Q: What is the target, and where on it is the binding site?

A: It is a DUF5348 domain-containing protein from Turicibacter, possibly just one domain of it. The site spans strands and loops, mixing aromatic and aliphatic side chains with acidic ones. Every structure and binding effect described here is a computational prediction, not a measurement.

Q: The target sequence is: MATHNMYVQIIFDEKTKKFNCYADLGEVLTTLNDGDVFTISQQDTTNVLGTIKYSEDCKPYGYYFVSNDGQLTIELNDGMYGFIERQREDEND

The starting design, a 66-residue minibinder, is: SRLEREMRAELRARVEELGLSKKEVYAIVKRAVKAANGSGPDAEYVFLMKSLEYLEEKRREIERRQ

In silico complex, binder last:
Amino acid sequence: MATHNMYVQIIFDEKTKKFNCYADLGEVLTTLNDGDVFTISQQDTTNVLGTIKYSEDCKPYGYYFVSNDGQLTIELNDGMYGFIERQREDEND
Amino acid sequence: SRLEREMRAELRARVEELGLSKKEVYAIVKRAVKAANGSGPDAEYVFLMKSLEYLEEKRREIERRQ
Repeated sequence: MATHNMYVQIIFDEKTKKFNCYADLGEVLTTLNDGDVFTISQQDTTNVLGTIKYSEDCKPYGYYFVSNDGQLTIELNDGMYGFIERQREDEND
Repeated sequence: SRLEREMRAELRARVEELGLSKKEVYAIVKRAVKAANGSGPDAEYVFLMKSLEYLEEKRREIERRQ
């Protein structure tokens, strides 16, 4: 029903070998998987909607972002920022 | 665990008390997450312990400027 974008910091988790999305006090909100929708935030510029992709050749951790129009590709690294779409807490059970 | 929940509550309270900017909080969190990396099943405890440690460092720095 209702959703909203949550501002997150992504940091690679060596135990799971995936990026976690962290809230501002370090709570893990979700993990990023190949195919997940993500909005990346570039250095005070326009937020860009796209998709998380995995390739074992991608450095440093195997994950990258591709914008919906294909014009932007960014290898993911620790401390990058963006937004995830999240269900409100009072959404269905 | 109850200990970790209490530590998170303390972390939240101290961040608010110090009036840190979001950038400052994210920097502390990033540092603490990296310090806890490789801790296995204790990673959340180590993260919380390090976060509180780094927050205490920040508190002391602020006090020295007064």

Each step puts one or more mutations into the current lead, meaning the best binder so far. How does the starting design sit on the target?

A: It has no reliable predicted placement, so its contacts can't be described.

Q: What's the binding outcome of isoleucine in place of Val15?

A: A predicted reduction. The mutation adds a carbon to a branched side chain in helix 1. Neither version docks convincingly, so contacts offer no explanation, and the starting design remains the current lead.

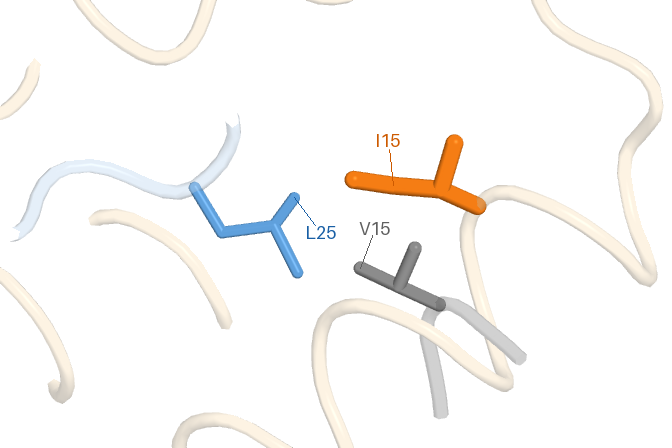
Isoleucine in place of Val15 is shown with target Leu25, with the old side chain gray, the new one orange and the target blue. Only one of the repeated predictions is pictured each time, with dashes for its possible hydrogen bonds; the description keeps to bonds found in a majority of the models.

Q: Does alanine in place of Lys30 improve complementarity with the target?

A: No, predicted binding worsens. Helix 2 gives up a long, positive side chain for a methyl group, and the binder's placement stays uncertain. The mutation is dropped.

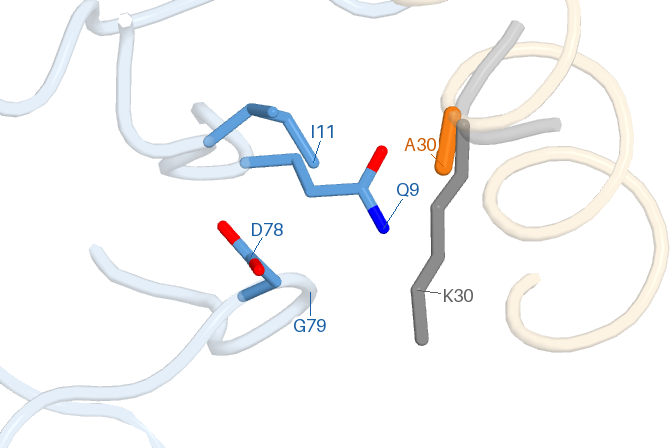
Alanine in place of Lys30, with target Gln9, Ile11, Asp78 and Gly79.

Q: What is the expected affinity change with histidine in place of Lys30, alanine in place of Val33 and tryptophan in place of Pro41?

A: A decrease. The first two lie in helix 2 and the third in a loop. There is no dependable pose to interpret, and none is kept.

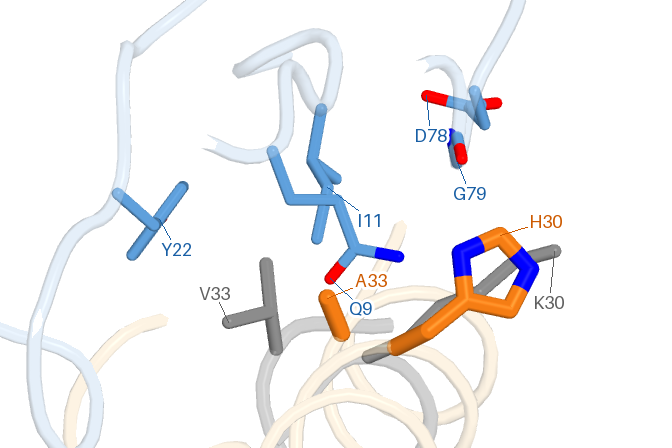
Histidine in place of Lys30 and alanine in place of Val33, with target Ile11, Tyr22 and Asp78.

Q: What happens to binding with asparagine in place of Arg8?

A: It is predicted to fall. A short, neutral amide replaces a long, charged side chain in helix 1. With both poses uncertain, the cause is unclear, and Arg8 stays.

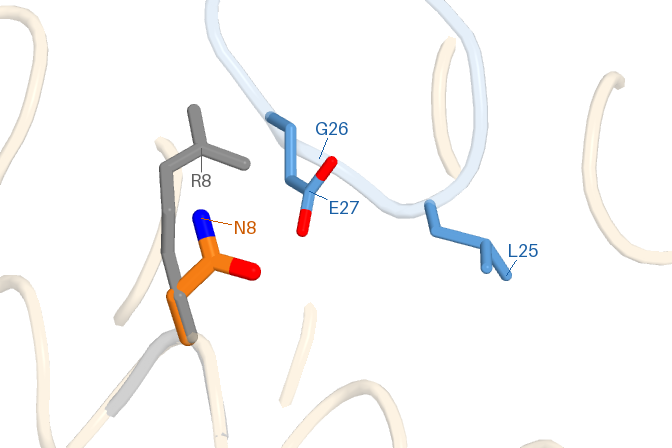
Asparagine in place of Arg8, with target Leu25, Gly26 and Glu27 and the old binder laid onto the new pose.

Q: Do alanine in place of Arg8, glutamate in place of Arg12 and methionine in place of Val33 improve the fit?

A: No, modelled binding worsens. Helix 1 becomes more negative and helix 2 gains a longer nonpolar side chain, but no credible interface emerges.

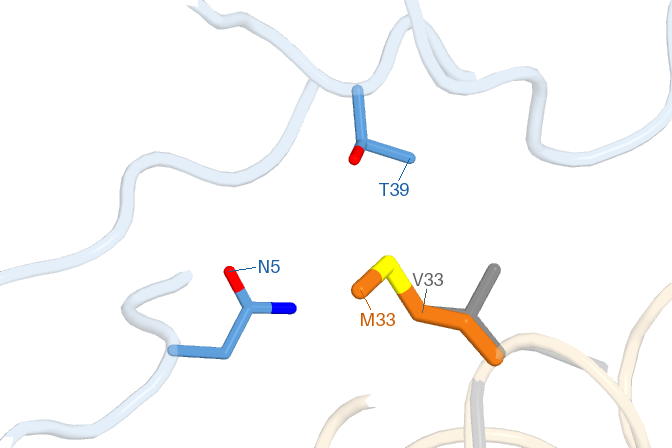
Methionine in place of Val33, with target Asn5 and Thr39 and the old binder laid onto the new pose.

Q: How is affinity expected to change with leucine in place of Arg12, phenylalanine in place of Lys34 and leucine in place of Asn37?

A: A decrease is expected. These add hydrophobic surface to helix 1, helix 2 and a loop, yet the binder still finds no settled position.

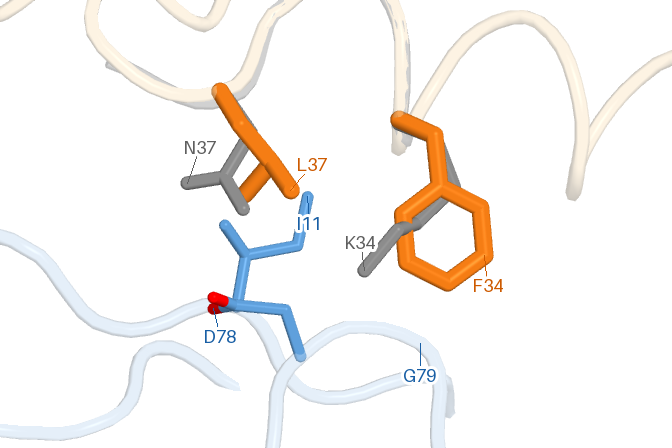
Leucine in place of Asn37 and phenylalanine in place of Lys34, overlaid on the new pose with target Ile11, Asp78 and Gly79.

Q: What's the outcome of phenylalanine in place of Leu11, glutamate in place of Asn37 and tryptophan in place of Phe47?

A: A reduction in computed binding. Bulkier side chains in helices 1 and 3 and an acid in the loop leave the docking unresolved. The starting design is still the current lead.

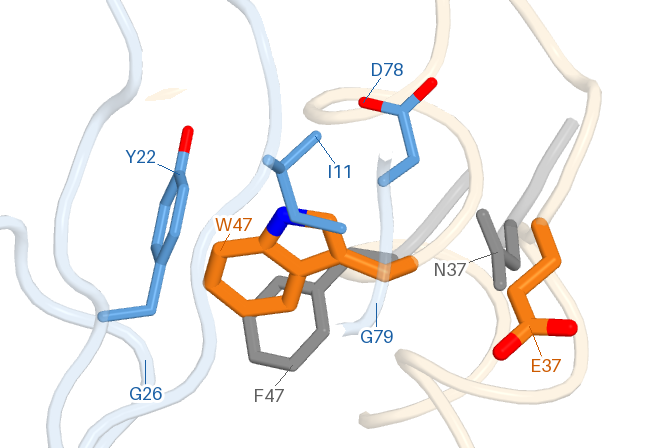
Tryptophan in place of Phe47 and glutamate in place of Asn37, overlaid on the new pose with target Ile11, Tyr22 and Gly26.

Q: Does phenylalanine in place of Tyr26 improve complementarity?

A: Yes, predicted binding improves greatly, and the binder now has a well-defined pose. From helix 2, Phe26 nestles against the target's Tyr7, Val8, Gln9, Ala23, Asp24 and Tyr81, and makes a backbone hydrogen bond to that Gln9. Only a hydroxyl has been removed. Burying a hydroxyl is costly without room and a hydrogen-bonding partner, so this pocket probably suits the bare ring better. This variant becomes the current lead.

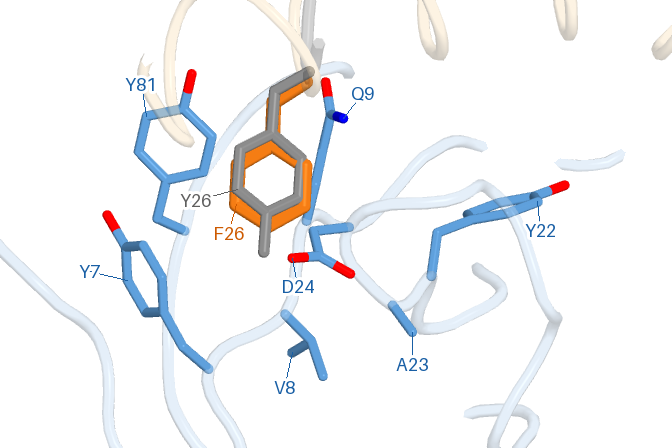
Phenylalanine in place of Tyr26, with target Tyr7, Val8, Gln9, Ala23, Asp24 and Tyr81.

Q: What is the expected affinity change with valine in place of Arg8, valine in place of Phe26 and tyrosine in place of Asn37?

A: A large decrease, and the pose becomes unreliable. In the current lead, Arg8 hydrogen-bonds to the backbone of target Leu25, Phe26 occupies its pocket, and Asn37 grazes target Glu14. Valine can supply neither that side-chain bond nor a ring's broad surface, though this step can't apportion the loss.

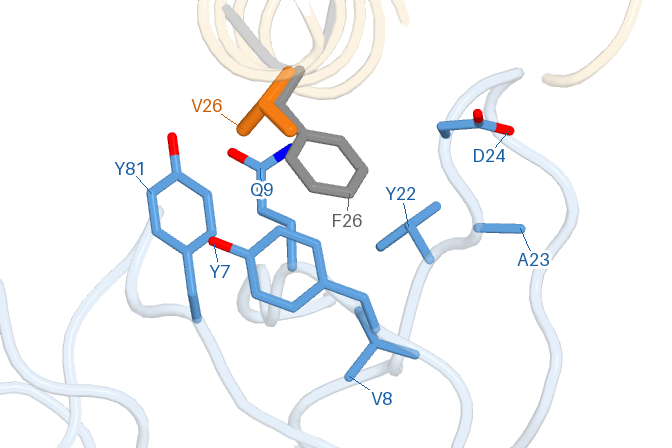
Valine in place of Phe26, laid onto the earlier pose with target Tyr7, Gln9 and Tyr81.

Q: What's the binding outcome of phenylalanine in place of Arg8, alone?

A: A large predicted reduction, with no trustworthy pose left. A phenyl ring cannot donate arginine's hydrogen bond to the backbone of target Leu25, and it removes a positive charge beside an acidic target loop. That suggests Arg8 helps anchor helix 1, and it is retained.

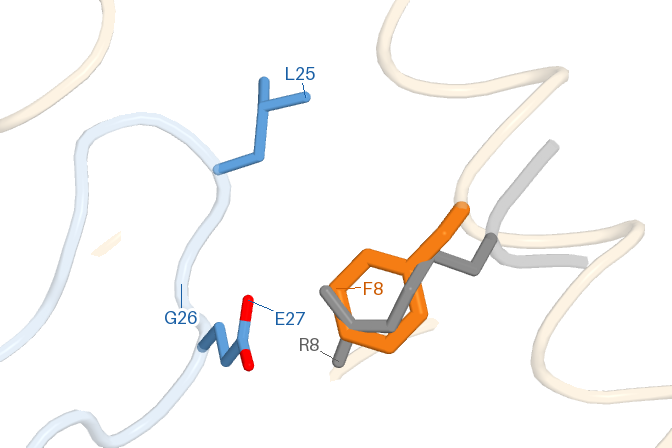
Phenylalanine in place of Arg8, with target Leu25, Gly26 and Glu27.

Q: Do arginine in place of Lys22, isoleucine in place of Phe26 and methionine in place of Val33 improve the interface?

A: No, computed binding worsens sharply and the placement becomes uncertain. Beforehand, Lys22 forms a salt bridge with target Asp24, and Val33 rests against target Ile11 and Tyr22. Arginine preserves the charge, so losing the flat Phe26 ring or lengthening residue 33 seems a likelier cause, but neither is isolated.

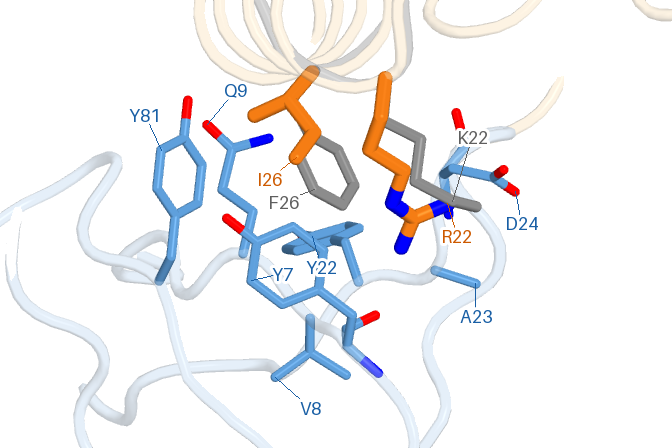
Isoleucine in place of Phe26 and arginine in place of Lys22, laid onto the earlier pose with target Tyr7, Asp24 and Tyr81.

Q: What affinity change is expected with arginine in place of Val25, tyrosine in place of Lys30 and glutamine in place of Asn37?

A: A large increase. In helix 2, Val25 only brushes target Asp24 and Leu25, whereas Arg25 lies against that aspartate and forms a salt bridge with it. Tyr30 keeps the lysine's contacts with target Ile11, Asp78 and Gly79 and adds Gln9. In the loop, Gln37 trades a faint touch on target Glu14 for a hydrogen bond to the backbone of target Phe12.

Elsewhere, binder Val29 gains contact with target Tyr22, while binder Lys23 eases off target Tyr81 and Phe26 loses its backbone hydrogen bond. Charge pairing, broader packing and longer reach may all help, but none can be credited alone. All three mutations pass into the current lead.

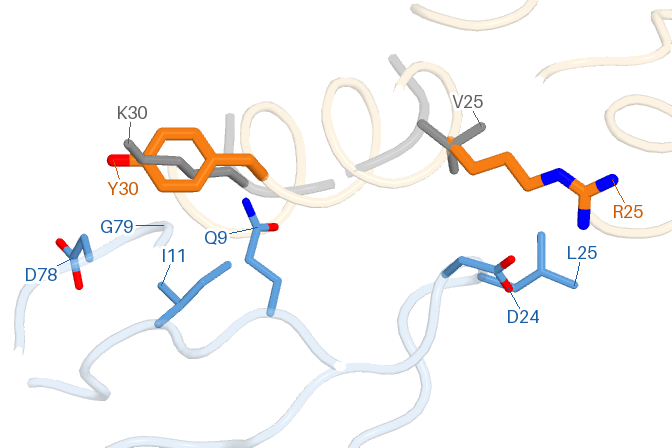
Tyrosine in place of Lys30 and arginine in place of Val25, with target Gln9, Ile11, Asp24 and Asp78.

Q: What's the outcome of alanine in place of Lys23, leucine in place of Val33 and leucine in place of Phe47?

A: A large reduction in predicted binding. Ala23 loses the lysine's marginal contact with target Tyr81. Leu33 still meets target Ile11 and Tyr22, and Leu47 still meets target Gly26. Binder Leu11 even picks up target Leu25, but Val29 parts from target Tyr22, and Tyr30 from target Gln9 and Asp78. The altered shapes may shift helix 2 enough to loosen neighbouring contacts.

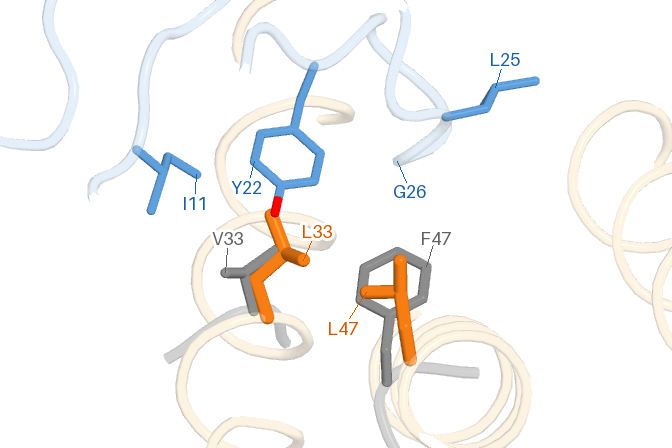
Leucine in place of both Val33 and Phe47, with target Ile11, Tyr22, Leu25 and Gly26.

Q: Do valine in place of Lys23, lysine in place of Val29 and histidine in place of Phe47 improve complementarity?

A: No, modelled binding is far worse, with no dependable pose. Lys23 has little contact to lose, but Val29 sits against target Tyr22, Leu25 and Gly26, and Phe47 covers the same glycine. Bringing a charge and a polar ring onto this largely nonpolar patch is plausibly costly, though their effects can't be separated.

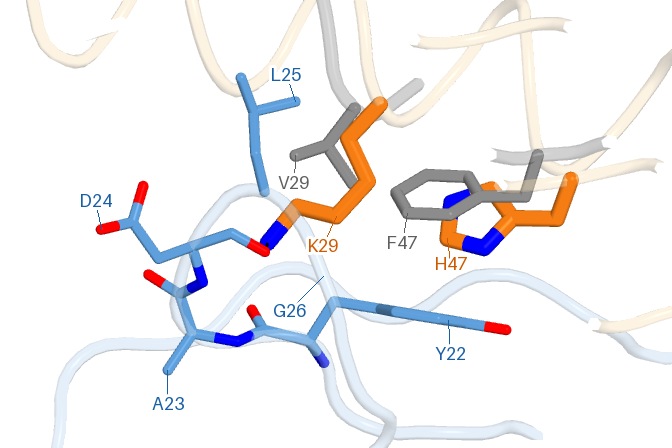
Lysine in place of Val29 and histidine in place of Phe47, with target Tyr22, Leu25 and Gly26.

Q: What is the expected affinity change for tryptophan in place of Phe26?

A: A large decrease. Trp26 keeps the phenylalanine's partners and adds target Tyr22, while binder Phe47 gains target Leu25. However, binder Lys22 loses its salt bridge to target Asp24, and Val29 comes away from target Tyr22 and Leu25. The larger ring appears to make room for itself at its neighbours' expense, so Phe26 stays.

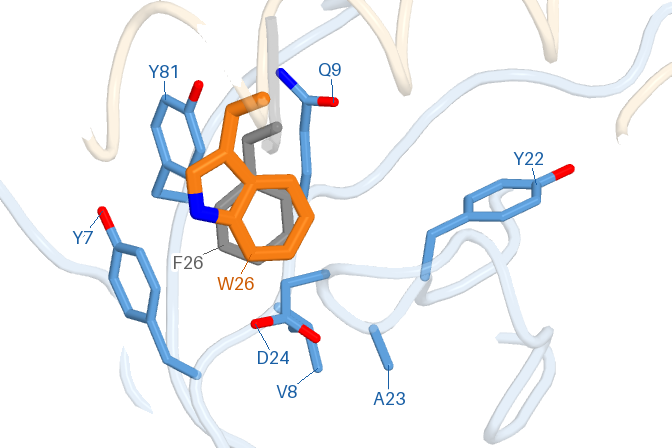
Tryptophan in place of Phe26, with target Tyr7, Tyr22, Asp24 and Tyr81.

Q: What happens to binding with valine in place of Arg25, lysine in place of Val33 and alanine in place of Lys34?

A: It is predicted to drop steeply, and the docking turns uncertain. The step removes the charges that pair Arg25 with target Asp24 and Lys34 with target Asp78. It also puts a charge where Val33 meets target Ile11 and Tyr22. Any of these could be responsible.

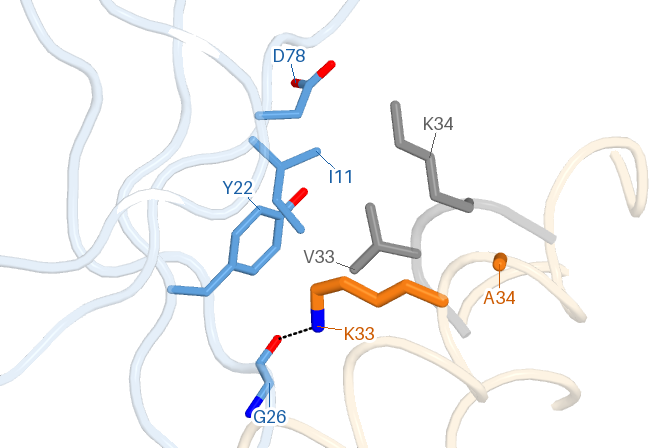
Lysine in place of Val33 and alanine in place of Lys34, with target Ile11, Tyr22 and Asp78.

Q: Do arginine in place of Lys23, tyrosine in place of Phe26 and lysine in place of Val33 improve the fit?

A: No, predicted binding worsens greatly, and no clear pose remains. Residue 23, which only skims target Tyr81, keeps its charge. The likelier problems are the hydroxyl returning at position 26 and a charge replacing the valine's nonpolar contact with target Ile11 and Tyr22. The current lead stands.

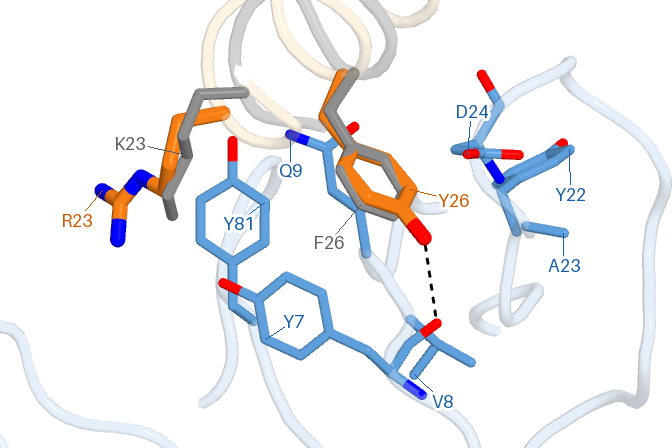
Tyrosine in place of Phe26 and arginine in place of Lys23, with target Tyr7, Gln9 and Tyr81.

Q: What's the binding outcome of glutamate in place of Lys22?

A: No meaningful shift is predicted. The salt bridge with target Asp24 gives way to like charges close together, while Glu22 leans on target Tyr7. That contact may compensate, or the Arg25 bridge to the same aspartate may suffice. The mutation isn't carried forward.

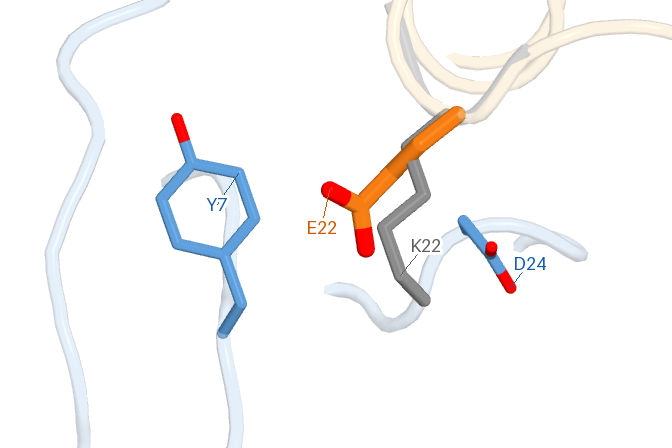
Glutamate in place of Lys22, with target Tyr7 and Asp24.

Q: Do serine in place of Ala9, glutamate in place of Lys23 and phenylalanine in place of Tyr30 improve complementarity?

A: No, computed binding is essentially unchanged. Residue 9, in helix 1, has no lasting target contact either way, and Glu23 gives up only a glancing one with target Tyr81. Phe30 meets target Gln9, Ile11, Asp78 and Gly79 just as tyrosine does, suggesting the hydroxyl is dispensable here. The current lead is kept.

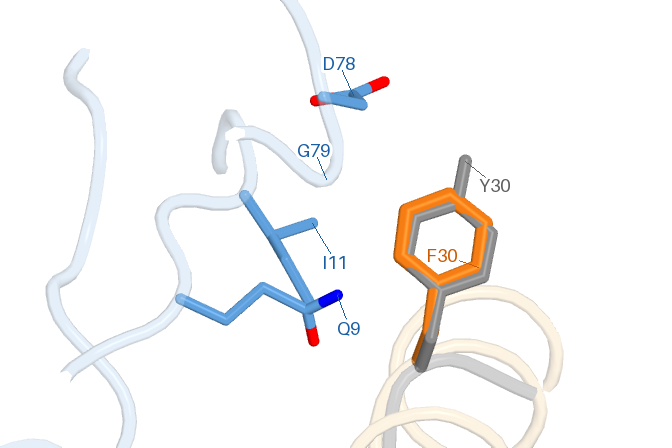
Phenylalanine in place of Tyr30, with target Gln9, Ile11, Asp78 and Gly79.

Q: Which design is best overall?

A: The one with arginine in place of Val25, phenylalanine in place of Tyr26, tyrosine in place of Lys30 and glutamine in place of Asn37. It is predicted to bind far better than the start, with a confidently modelled interface.

Its sequence is: SRLEREMRAELRARVEELGLSKKERFAIVYRAVKAAQGSGPDAEYVFLMKSLEYLEEKRREIERRQ

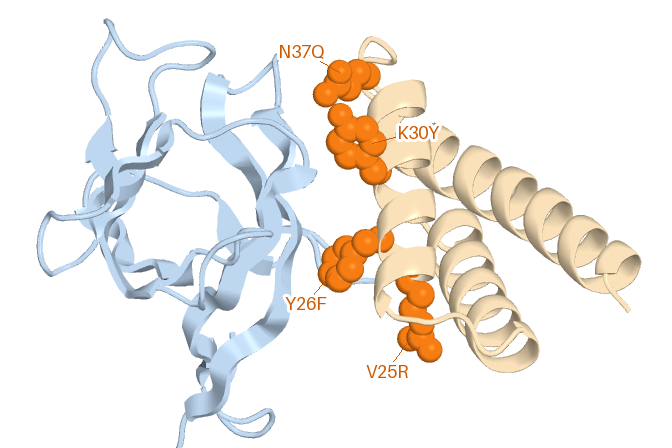
The whole final complex, with the target pale blue, the binder pale orange and side chains that differ from the start as orange spheres.

Q: What does this target want from a binder?

A: The predictions favor a closely fitted, nonpolar face on helix 2, centred on phenylalanine at position 26 against the target's Tyr7, Val8, Gln9, Ala23, Asp24 and Tyr81. Beside it, they favor compact valines at 29 and 33 over target Tyr22, and an aromatic ring at 30, with or without a hydroxyl, over target Gln9 and Ile11. Phe47 covers target Gly26 from helix 3. The evidence for these supporting positions comes mostly from grouped mutations, so it is less certain.

Around that face, they favor long polar side chains. Arg12, Arg25 and Lys34 pair with target Glu27, Asp24 and Asp78 respectively, while Arg8 and Gln37 hydrogen-bond to the target backbone at Leu25 and Phe12. Binder positions 22 and 23 appear to tolerate even a reversed charge.

The predictions argue against replacing Arg8, putting lysine at 29 or 33, or changing the ring at 26, where either an added hydroxyl or tryptophan's extra bulk is enough to make modelled binding far worse.